Mutating a nanobody against a Sphingomonadales adhesin-like protein

The target is a surface-adhesin protein E-like domain-containing protein from a Sphingomonadales bacterium: MPLLLAISALISAPIAADPRWHRIAGDEYSVFYVEASTIRNEGGIRTAMTLTANAQPSDSGAYNIIVAVEYNCAAGSYRDMLFNYLDNDGNVLRKEEAQSGPAFRTPKPGSFNDLMMRFVCSGEGGTRVDEPLGDADSWFASH

The starting nanobody, numbered sequentially along its chain, is: QVQLQESGGGLVQPGGSLRLSCAASGTLSTIFELGWYRQAPGKERELVASIFGDSATDYAESVEGRFTISRDNVKNTLYLQMNSLKPEDTAMYYCRDQGENSWGQGTQVTVSS

Folding the sequences together gives this model.
Amino acid sequence: MPLLLAISALISAPIAADPRWHRIAGDEYSVFYVEASTIRNEGGIRTAMTLTANAQPSDSGAYNIIVAVEYNCAAGSYRDMLFNYLDNDGNVLRKEEAQSGPAFRTPKPGSFNDLMMRFVCSGEGGTRVDEPLGDADSWFASH
Amino acid sequence: QVQLQESGGGLVQPGGSLRLSCAASGTLSTIFELGWYRQAPGKERELVASIFGDSATDYAESVEGRFTISRDNVKNTLYLQMNSLKPEDTAMYYCRDQGENSWGQGTQVTVSS
Repeated sequence: MPLLLAISALISAPIAADPRWHRIAGDEYSVFYVEASTIRNEGGIRTAMTLTANAQPSDSGAYNIIVAVEYNCAAGSYRDMLFNYLDNDGNVLRKEEAQSGPAFRTPKPGSFNDLMMRFVCSGEGGTRVDEPLGDADSWFASH
Repeated sequence: QVQLQESGGGLVQPGGSLRLSCAASGTLSTIFELGWYRQAPGKERELVASIFGDSATDYAESVEGRFTISRDNVKNTLYLQMNSLKPEDTAMYYCRDQGENSWGQGTQVTVSS
């Protein structure tokens, strides 16, 4: 299934006509993206759809995960709310909602979670990409 | 910040079993992606197993069917059950909080007759 269909299943709204994916950070094990067109402000909380792509997609059915994240930008904290687990082709394997009342968490400065939060809260960093699963394949081939 | 500490390594004969533990100093349930990695002497560190959320798991092909990752959010502990151990499983084993890029200090597993 294409990535656009997976996003639609996660958010229950029509897929944006022009998604704006940005690569935020990565290493040889994982790479992290934000879909900037999904950023919403509600009462001092920003929500965003993110994607984590994992380097081991072919060995055991590794998961790429679309995560709906809440950011408390004033407090500098985040929490993961909704997870949509994908295979390498973008097919949904399963969905998970966070348990009731997940705690907000302060990321370590300079961590991947911190860099994601800086992008969502302040527009800092990020590189525009056309499509995150294809971009992740290129990333792991050269990192 | 959550700190991670591995334990449960040791010397074991081929075909034996070990269970590694990774104790978290904070609330494990707030950590979405956790993994076990290993590094043998002279080799690069490699992923062994990952767990996403409470139960979505992934394994390196070399350990699939023999190793099981699990988490206990009440005890704030990540586990790696290792069965049918082979000499090539000999390595320092690390747990990792992927999103924070935070590592434990490691526990040694040695599989030798």

All structures and binding effects described here are predicted by computer, not measured in a laboratory.

Round 1 makes three mutations in the starting nanobody, our first reference: F52->Y and A56->Q in CDR2, and D97->H in CDR3. F52 rests against target N54, I65 and Y85, A56 also touches Y85, and D97 forms a salt bridge with target R105. The combination is predicted to be strongly deleterious. No reliable binding mode emerges, so there are no new contacts to inspect. Losing the acid opposite R105 or crowding the space around Y85 could each contribute.

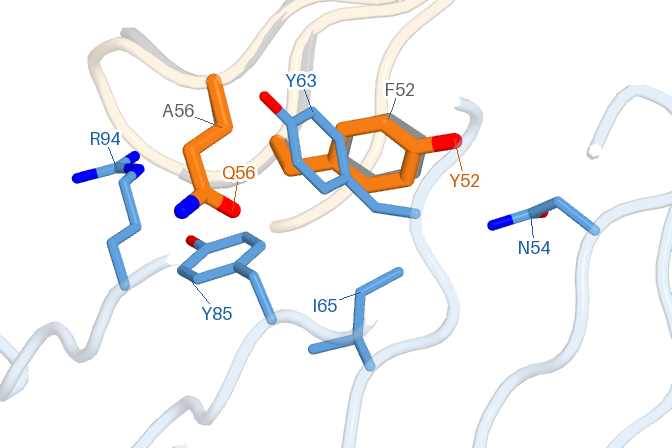
F52->Y and A56->Q are overlaid on the reference pose near target N54, I65 and Y85, with old side chains gray, new ones orange and target residues blue. Here and below, any dashes link polar atoms that lie close in one sampled model; only those that persist from model to model count as bonds in the text.

Round 2 tries A56->S and D58->S in CDR2, where A56 lies against target Y85 and D58 hydrogen-bonds to target S60. This pair is predicted to be beneficial and becomes the reference. The nanobody shifts: its S56 hydrogen-bonds to target S58, and its own S58 to the backbone of target P57. In CDR1, I31 gains contacts with target D80, F83 and Y85, while binder F32 leaves I65 and F83. Small, neutral hydroxyl groups probably suit this polar target loop, and removing an acid may ease repulsion from target D59.

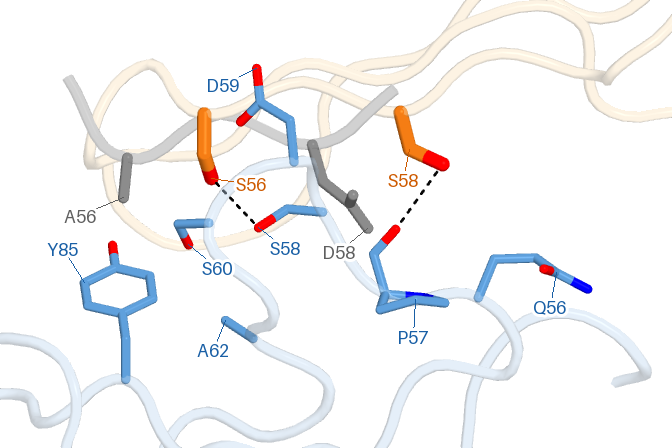
D58->S and A56->S are shown with target P57, S58, D59 and S60.

Round 3 combines S58->G with N101->H. Binder S58 holds the new bond to the target P57 backbone, and N101 in CDR3 leans on target F112. The result is predicted to be severely deleterious, and the complex cannot be modelled with confidence. Glycine has no hydroxyl to offer P57, and histidine may fit poorly beside F112, but the two effects cannot be separated.

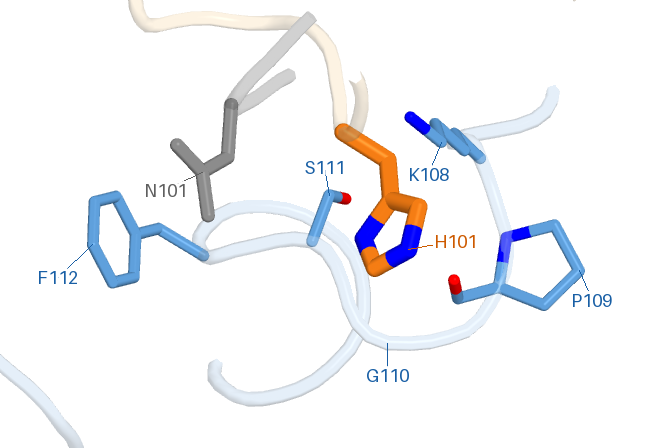
N101->H is overlaid on the reference pose beside target S111 and F112.

Round 4 introduces T30->W, F52->H and E100->W. T30 in CDR1 only grazes target Y85 and R105, while F52 now sits against target N54 and S58. E100 in CDR3 touches target P107 and hydrogen-bonds to Y78, N113 and the K108 backbone. Together the mutations are predicted to be highly deleterious, with no dependable pose. Tryptophan cannot accept hydrogen bonds as glutamate does, which makes position 100 a plausible culprit, though not an isolated one.

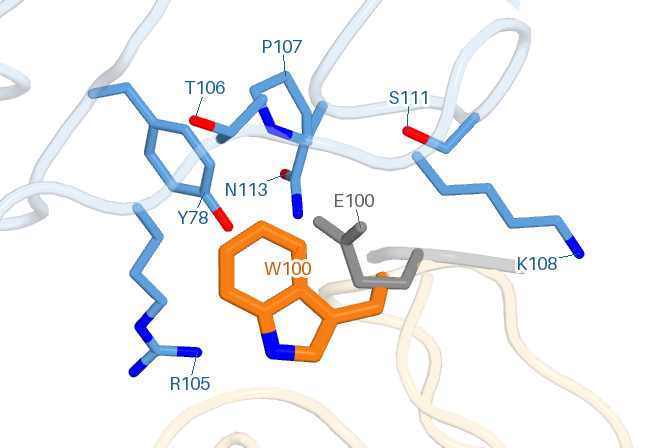
E100->W is overlaid on the reference pose among target Y78, P107, K108 and N113.

Round 5 moves to the margins with T27->I in CDR1 and S102->P in CDR3. T27 brushes target R105, and S102 brushes target K108. The effect is predicted to be strongly deleterious, and no convincing complex forms. Such faint contacts do not explain this. Proline restricts the backbone and lacks an amide hydrogen, so it may distort CDR3.

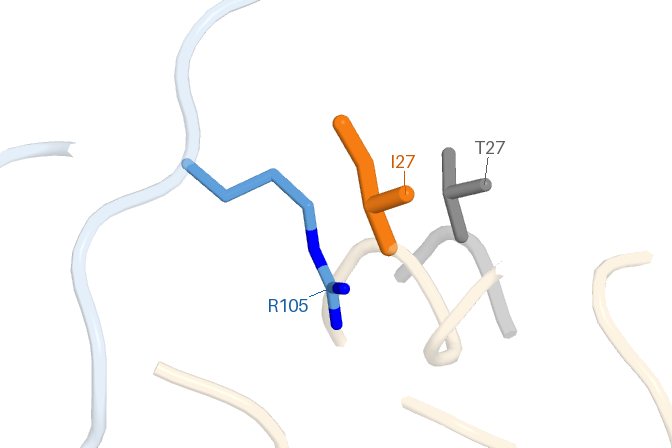
T27->I is shown near target R105.

Round 6 tests F32->L and L34->M in CDR1. Binder F32 nestles against target F32, T52 and V67, while L34 has no lasting contact with the target. The change is predicted to be beneficial, and both mutations enter the reference. L32 settles on target I65 and F83, and M34 stays out of the interface. Binder D97 regains its salt bridge with R105, while I31 gives up its contacts with D80, F83 and Y85. Leucine plausibly suits this hydrophobic patch on the target's strands, although methionine could be helping indirectly through the loop's shape.

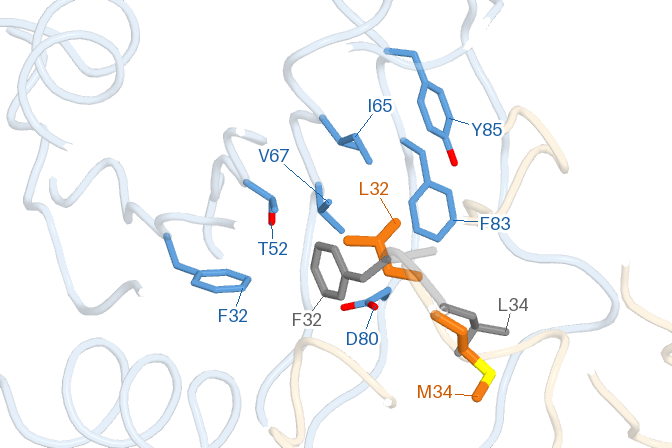
F32->L and L34->M are shown with target F32, T52, I65, V67 and F83.

Round 7 pairs S58->T, at the binder residue bonded to the target P57 backbone, with S102->Y, at the residue that skims target K108. These mutations are predicted to be markedly deleterious. T58 keeps the bond to P57, and Y102 adds contacts with target K108 and S111 and a hydrogen bond to the P109 backbone. However, binder E100 loses its bond to Y78 and its packing against P107 and N113. The tyrosine may gain its contacts at the expense of E100, so new contacts need not mean a better interface.

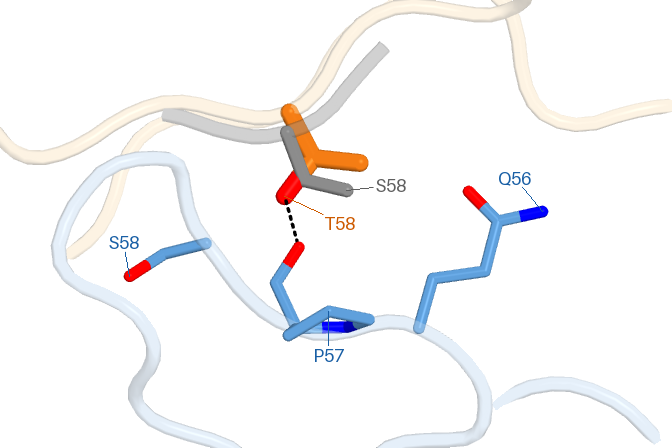
S58->T is shown beside target Q56, P57 and S58.

Round 8 makes D54->H in CDR2 and G99->D in CDR3. D54 lies against target Y85 and R94 and hydrogen-bonds to Y85 through its backbone. G99 forms backbone-to-backbone hydrogen bonds with target F112 and N113, at the start of a helix. The pair is predicted to be strongly deleterious and yields no trustworthy pose. Histidine removes a negative charge near R94 and adds a ring, which may matter, but this round alone cannot assign the blame.

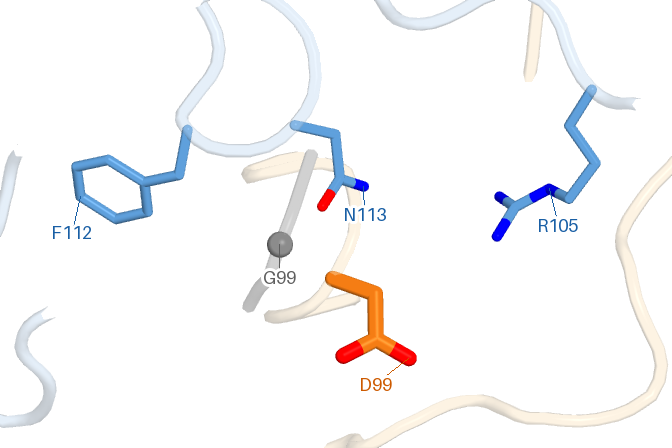
G99->D is overlaid on the reference pose near target R105, F112 and N113.

Round 9 changes two CDR1 neighbors, T30->I and I31->H. Both make only glancing contact with target R105, and T30 also with D80 and P102. This is predicted to be deleterious. I30 remains peripheral and H31 reaches target D80 and F83, but binder L32 loses I65 and F83, and F52 loses target N54. The histidine seems to compete with L32 for F83, trading hydrophobic packing for a less useful contact.

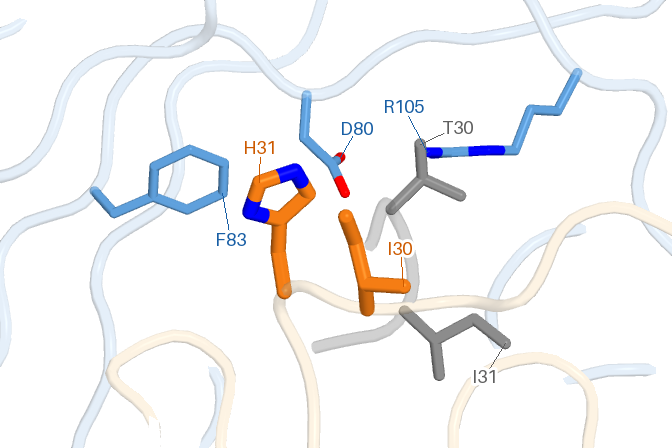
I31->H and T30->I are shown near target D80, F83 and R105, with the old binder overlaid on the new pose.

Round 10 applies I31->G, S56->K and G99->Y. I31 is at the fringe near target R105, S56 hydrogen-bonds to target S58, and G99 pairs with the backbone of target F112 and N113. The trio is predicted to be severely deleterious, leaving the binding mode unresolved. A tyrosine ring may be too large where the two backbones meet, and lysine is a poor mimic of serine's short hydroxyl.

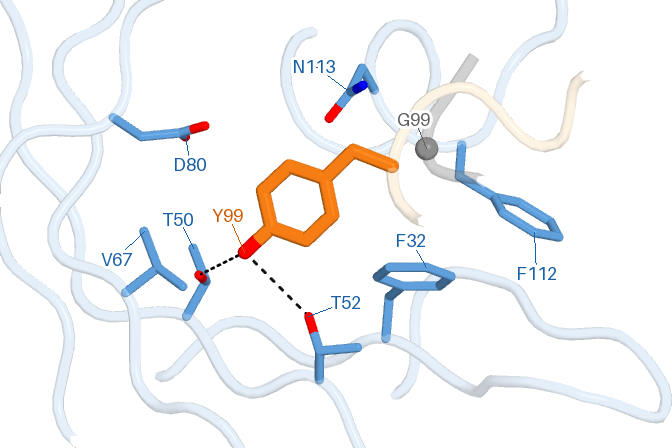
G99->Y is shown with target F32, T52, V67, F112 and N113.

Round 11 tries I31->N, S56->I and D97->I. Here the lightly engaged I31 changes along with the hydrogen-bond partner of target S58 and the salt-bridge partner of target R105. Again the outcome is predicted to be strongly deleterious, without a credible pose. Isoleucine side chains can form neither interaction, so placing them opposite polar partners is a likely cost.

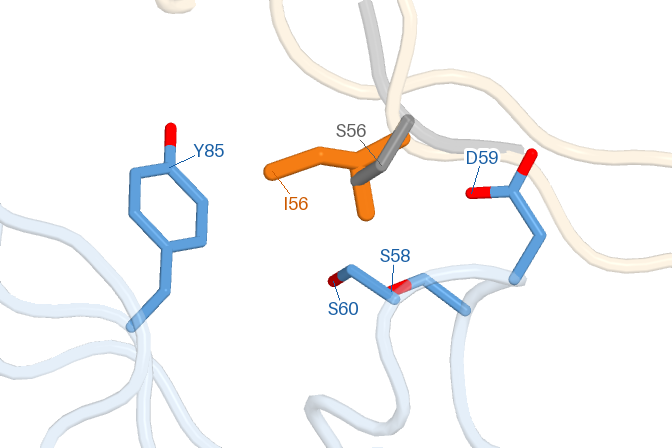
S56->I is overlaid on the reference pose near target S58, D59, S60 and Y85.

Round 12 brings together E33->I in CDR1 with F52->W and S55->G in CDR2. E33 only just reaches target S30 and N54, F52 contacts target N54, S58 and I65, and S55 has no stable partner. The set is predicted to be beneficial, and all three are carried into the reference. W52 keeps the phenylalanine's partners and adds target A62, Y63 and Y85. I33 joins it on I65, while G55 stays clear of the target. Binder Q98 switches its hydrogen bond from target S30 to N54, N101 returns to F112, and E100 loses its bond to Y78. A broader ring and a nonpolar neighbor in place of an acid probably cover the surface around I65 more fully, though the credit belongs to the set.

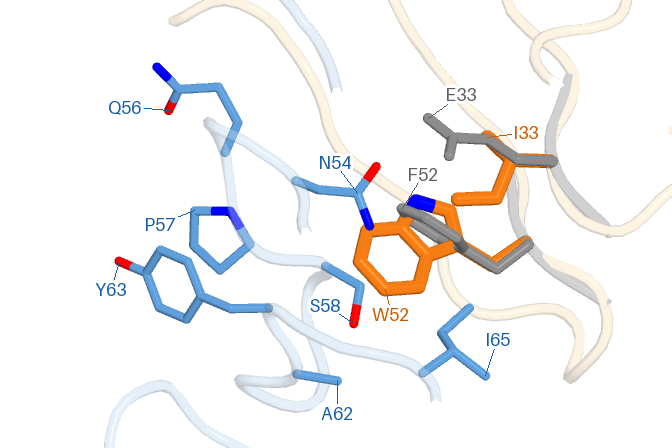
F52->W and E33->I are shown with target N54, S58, A62, Y63 and I65.

Round 13 makes W52->N, D54->Y and Q98->H. W52 spans the patch around target I65, D54 engages target Y85 and R94, and Q98 in CDR3 touches target S30 and F32 while bonding to N54. The changes are predicted to be highly deleterious. N52 has no persistent contact, and Y54 and H98 only skim the surface. The nanobody shifts, breaking the bonds from its S56 to target S58 and from its T57 to target D59. Asparagine is probably too small and polar to replace tryptophan, although all three positions lose their grip.

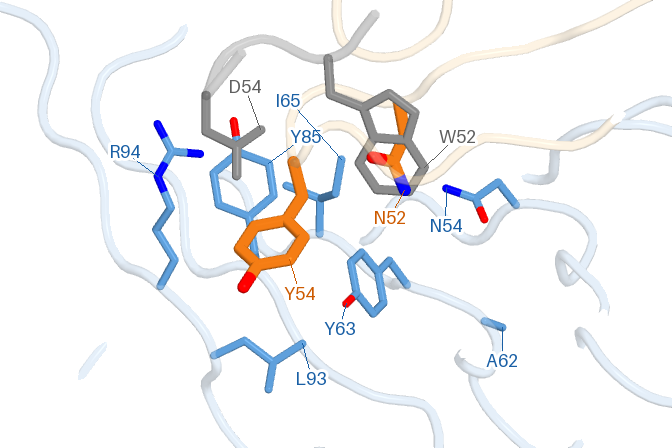
W52->N and D54->Y are shown with target N54, Y63, I65, Y85 and R94.

Round 14 tests I31->D and L32->F, where I31 grazes target R105 and L32 rests on target I65 and F83. The pair is predicted to be neutral, so the reference stands. D31 touches target F83 and hydrogen-bonds to Q99 and S100, and the restored phenylalanine meets target F32, T52 and I65. Meanwhile, binder D97 loses its salt bridge with R105. Gains and losses appear to cancel, and leucine is evidently not the only workable residue at position 32.

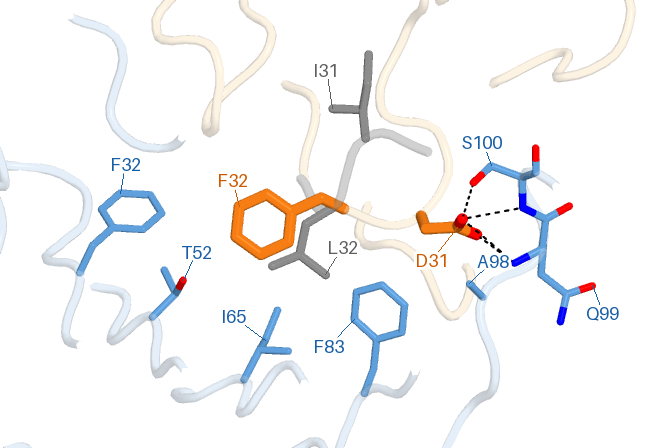
I31->D and L32->F are shown with target F32, I65, F83, Q99 and S100, with the old binder overlaid on the new pose.

Round 15 combines S56->N with G99->D. S56 bonds to target S58, and G99 to the backbone of target F112 and N113. The net effect is predicted to be neutral, and neither mutation is kept. N56 trades the hydrogen bond for contact with target D59, while D99 preserves the backbone pairing and touches target F32. Glycine is therefore not essential at position 99. This casts more suspicion on D54->H in round 8, though the surrounding sequence has changed since then.

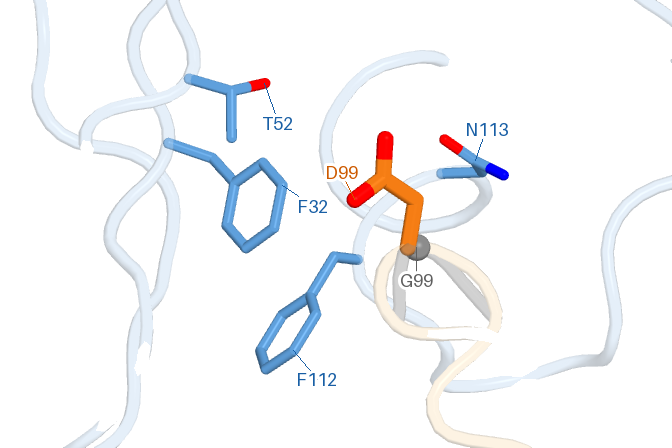
G99->D is shown with target F32, T52, F112 and N113.

Round 16 introduces L32->M and D54->V. L32 contacts target I65 and F83, and D54 contacts target Y85 and R94. These mutations are predicted to be neutral and are not retained. M32 keeps both partners and extends to target T52 and V67. V54 moves its packing and backbone bond to target E96, and binder S56 switches from target S58 to R94. Position 32 seems to accept several hydrophobic shapes, and position 54 can manage without a charge.

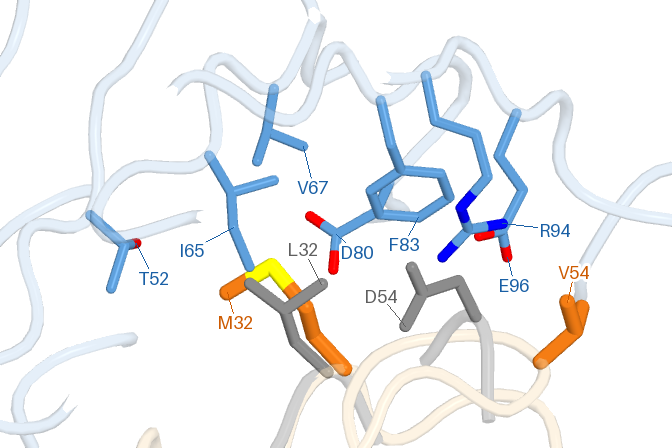
L32->M and D54->V are shown with target I65, V67, F83, R94 and E96.

The best design is the reference from round 12, carrying F32->L, E33->I, L34->M, F52->W, S55->G, A56->S and D58->S. It has a confidently modelled interface and is predicted to bind far better than the starting nanobody: QVQLQESGGGLVQPGGSLRLSCAASGTLSTILIMGWYRQAPGKERELVASIWGDGSTSYAESVEGRFTISRDNVKNTLYLQMNSLKPEDTAMYYCRDQGENSWGQGTQVTVSS

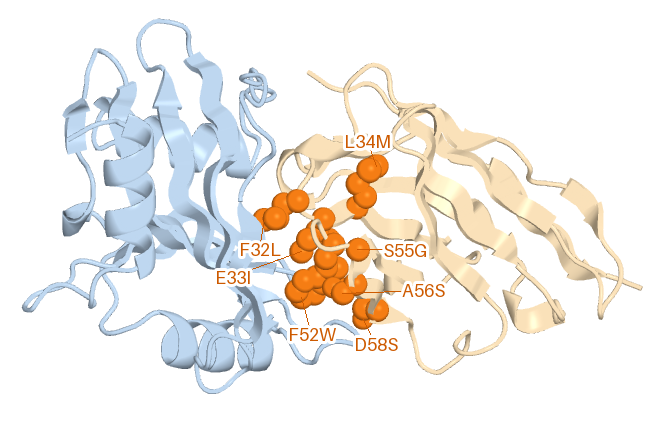
The final complex is shown with the target pale blue, the binder pale orange and the side chains that differ from the start as orange spheres.

For this target, the predictions favor hydrophobic coverage of the strands around I65, F83 and Y85. That means a large aromatic at binder position 52, with tryptophan in the best design, supported by isoleucine at 33 and leucine, methionine or phenylalanine at 32. Facing the target loop from P57 to D59, they favor small, uncharged polar residues: serine or asparagine at binder position 56, threonine at 57 and serine at 58. Aspartate or valine is tolerated at 54.

In CDR3, the favored design keeps R96 opposite target D27, D97 opposite R105, Q98 by N54, E100 against the P107 to N113 stretch, and N101 on F112. Glycine or aspartate at binder position 99 maintains the backbone pairing with F112 and N113, while framework Y37, R45 and L47 hold target Y29. The predictions discourage rings at binder positions 54, 99 and 100, a smaller polar residue at 52, nonpolar replacements at 56 and 97, and proline or tyrosine at 102. Each of these appeared alongside other mutations, so they are cautions rather than firm rules.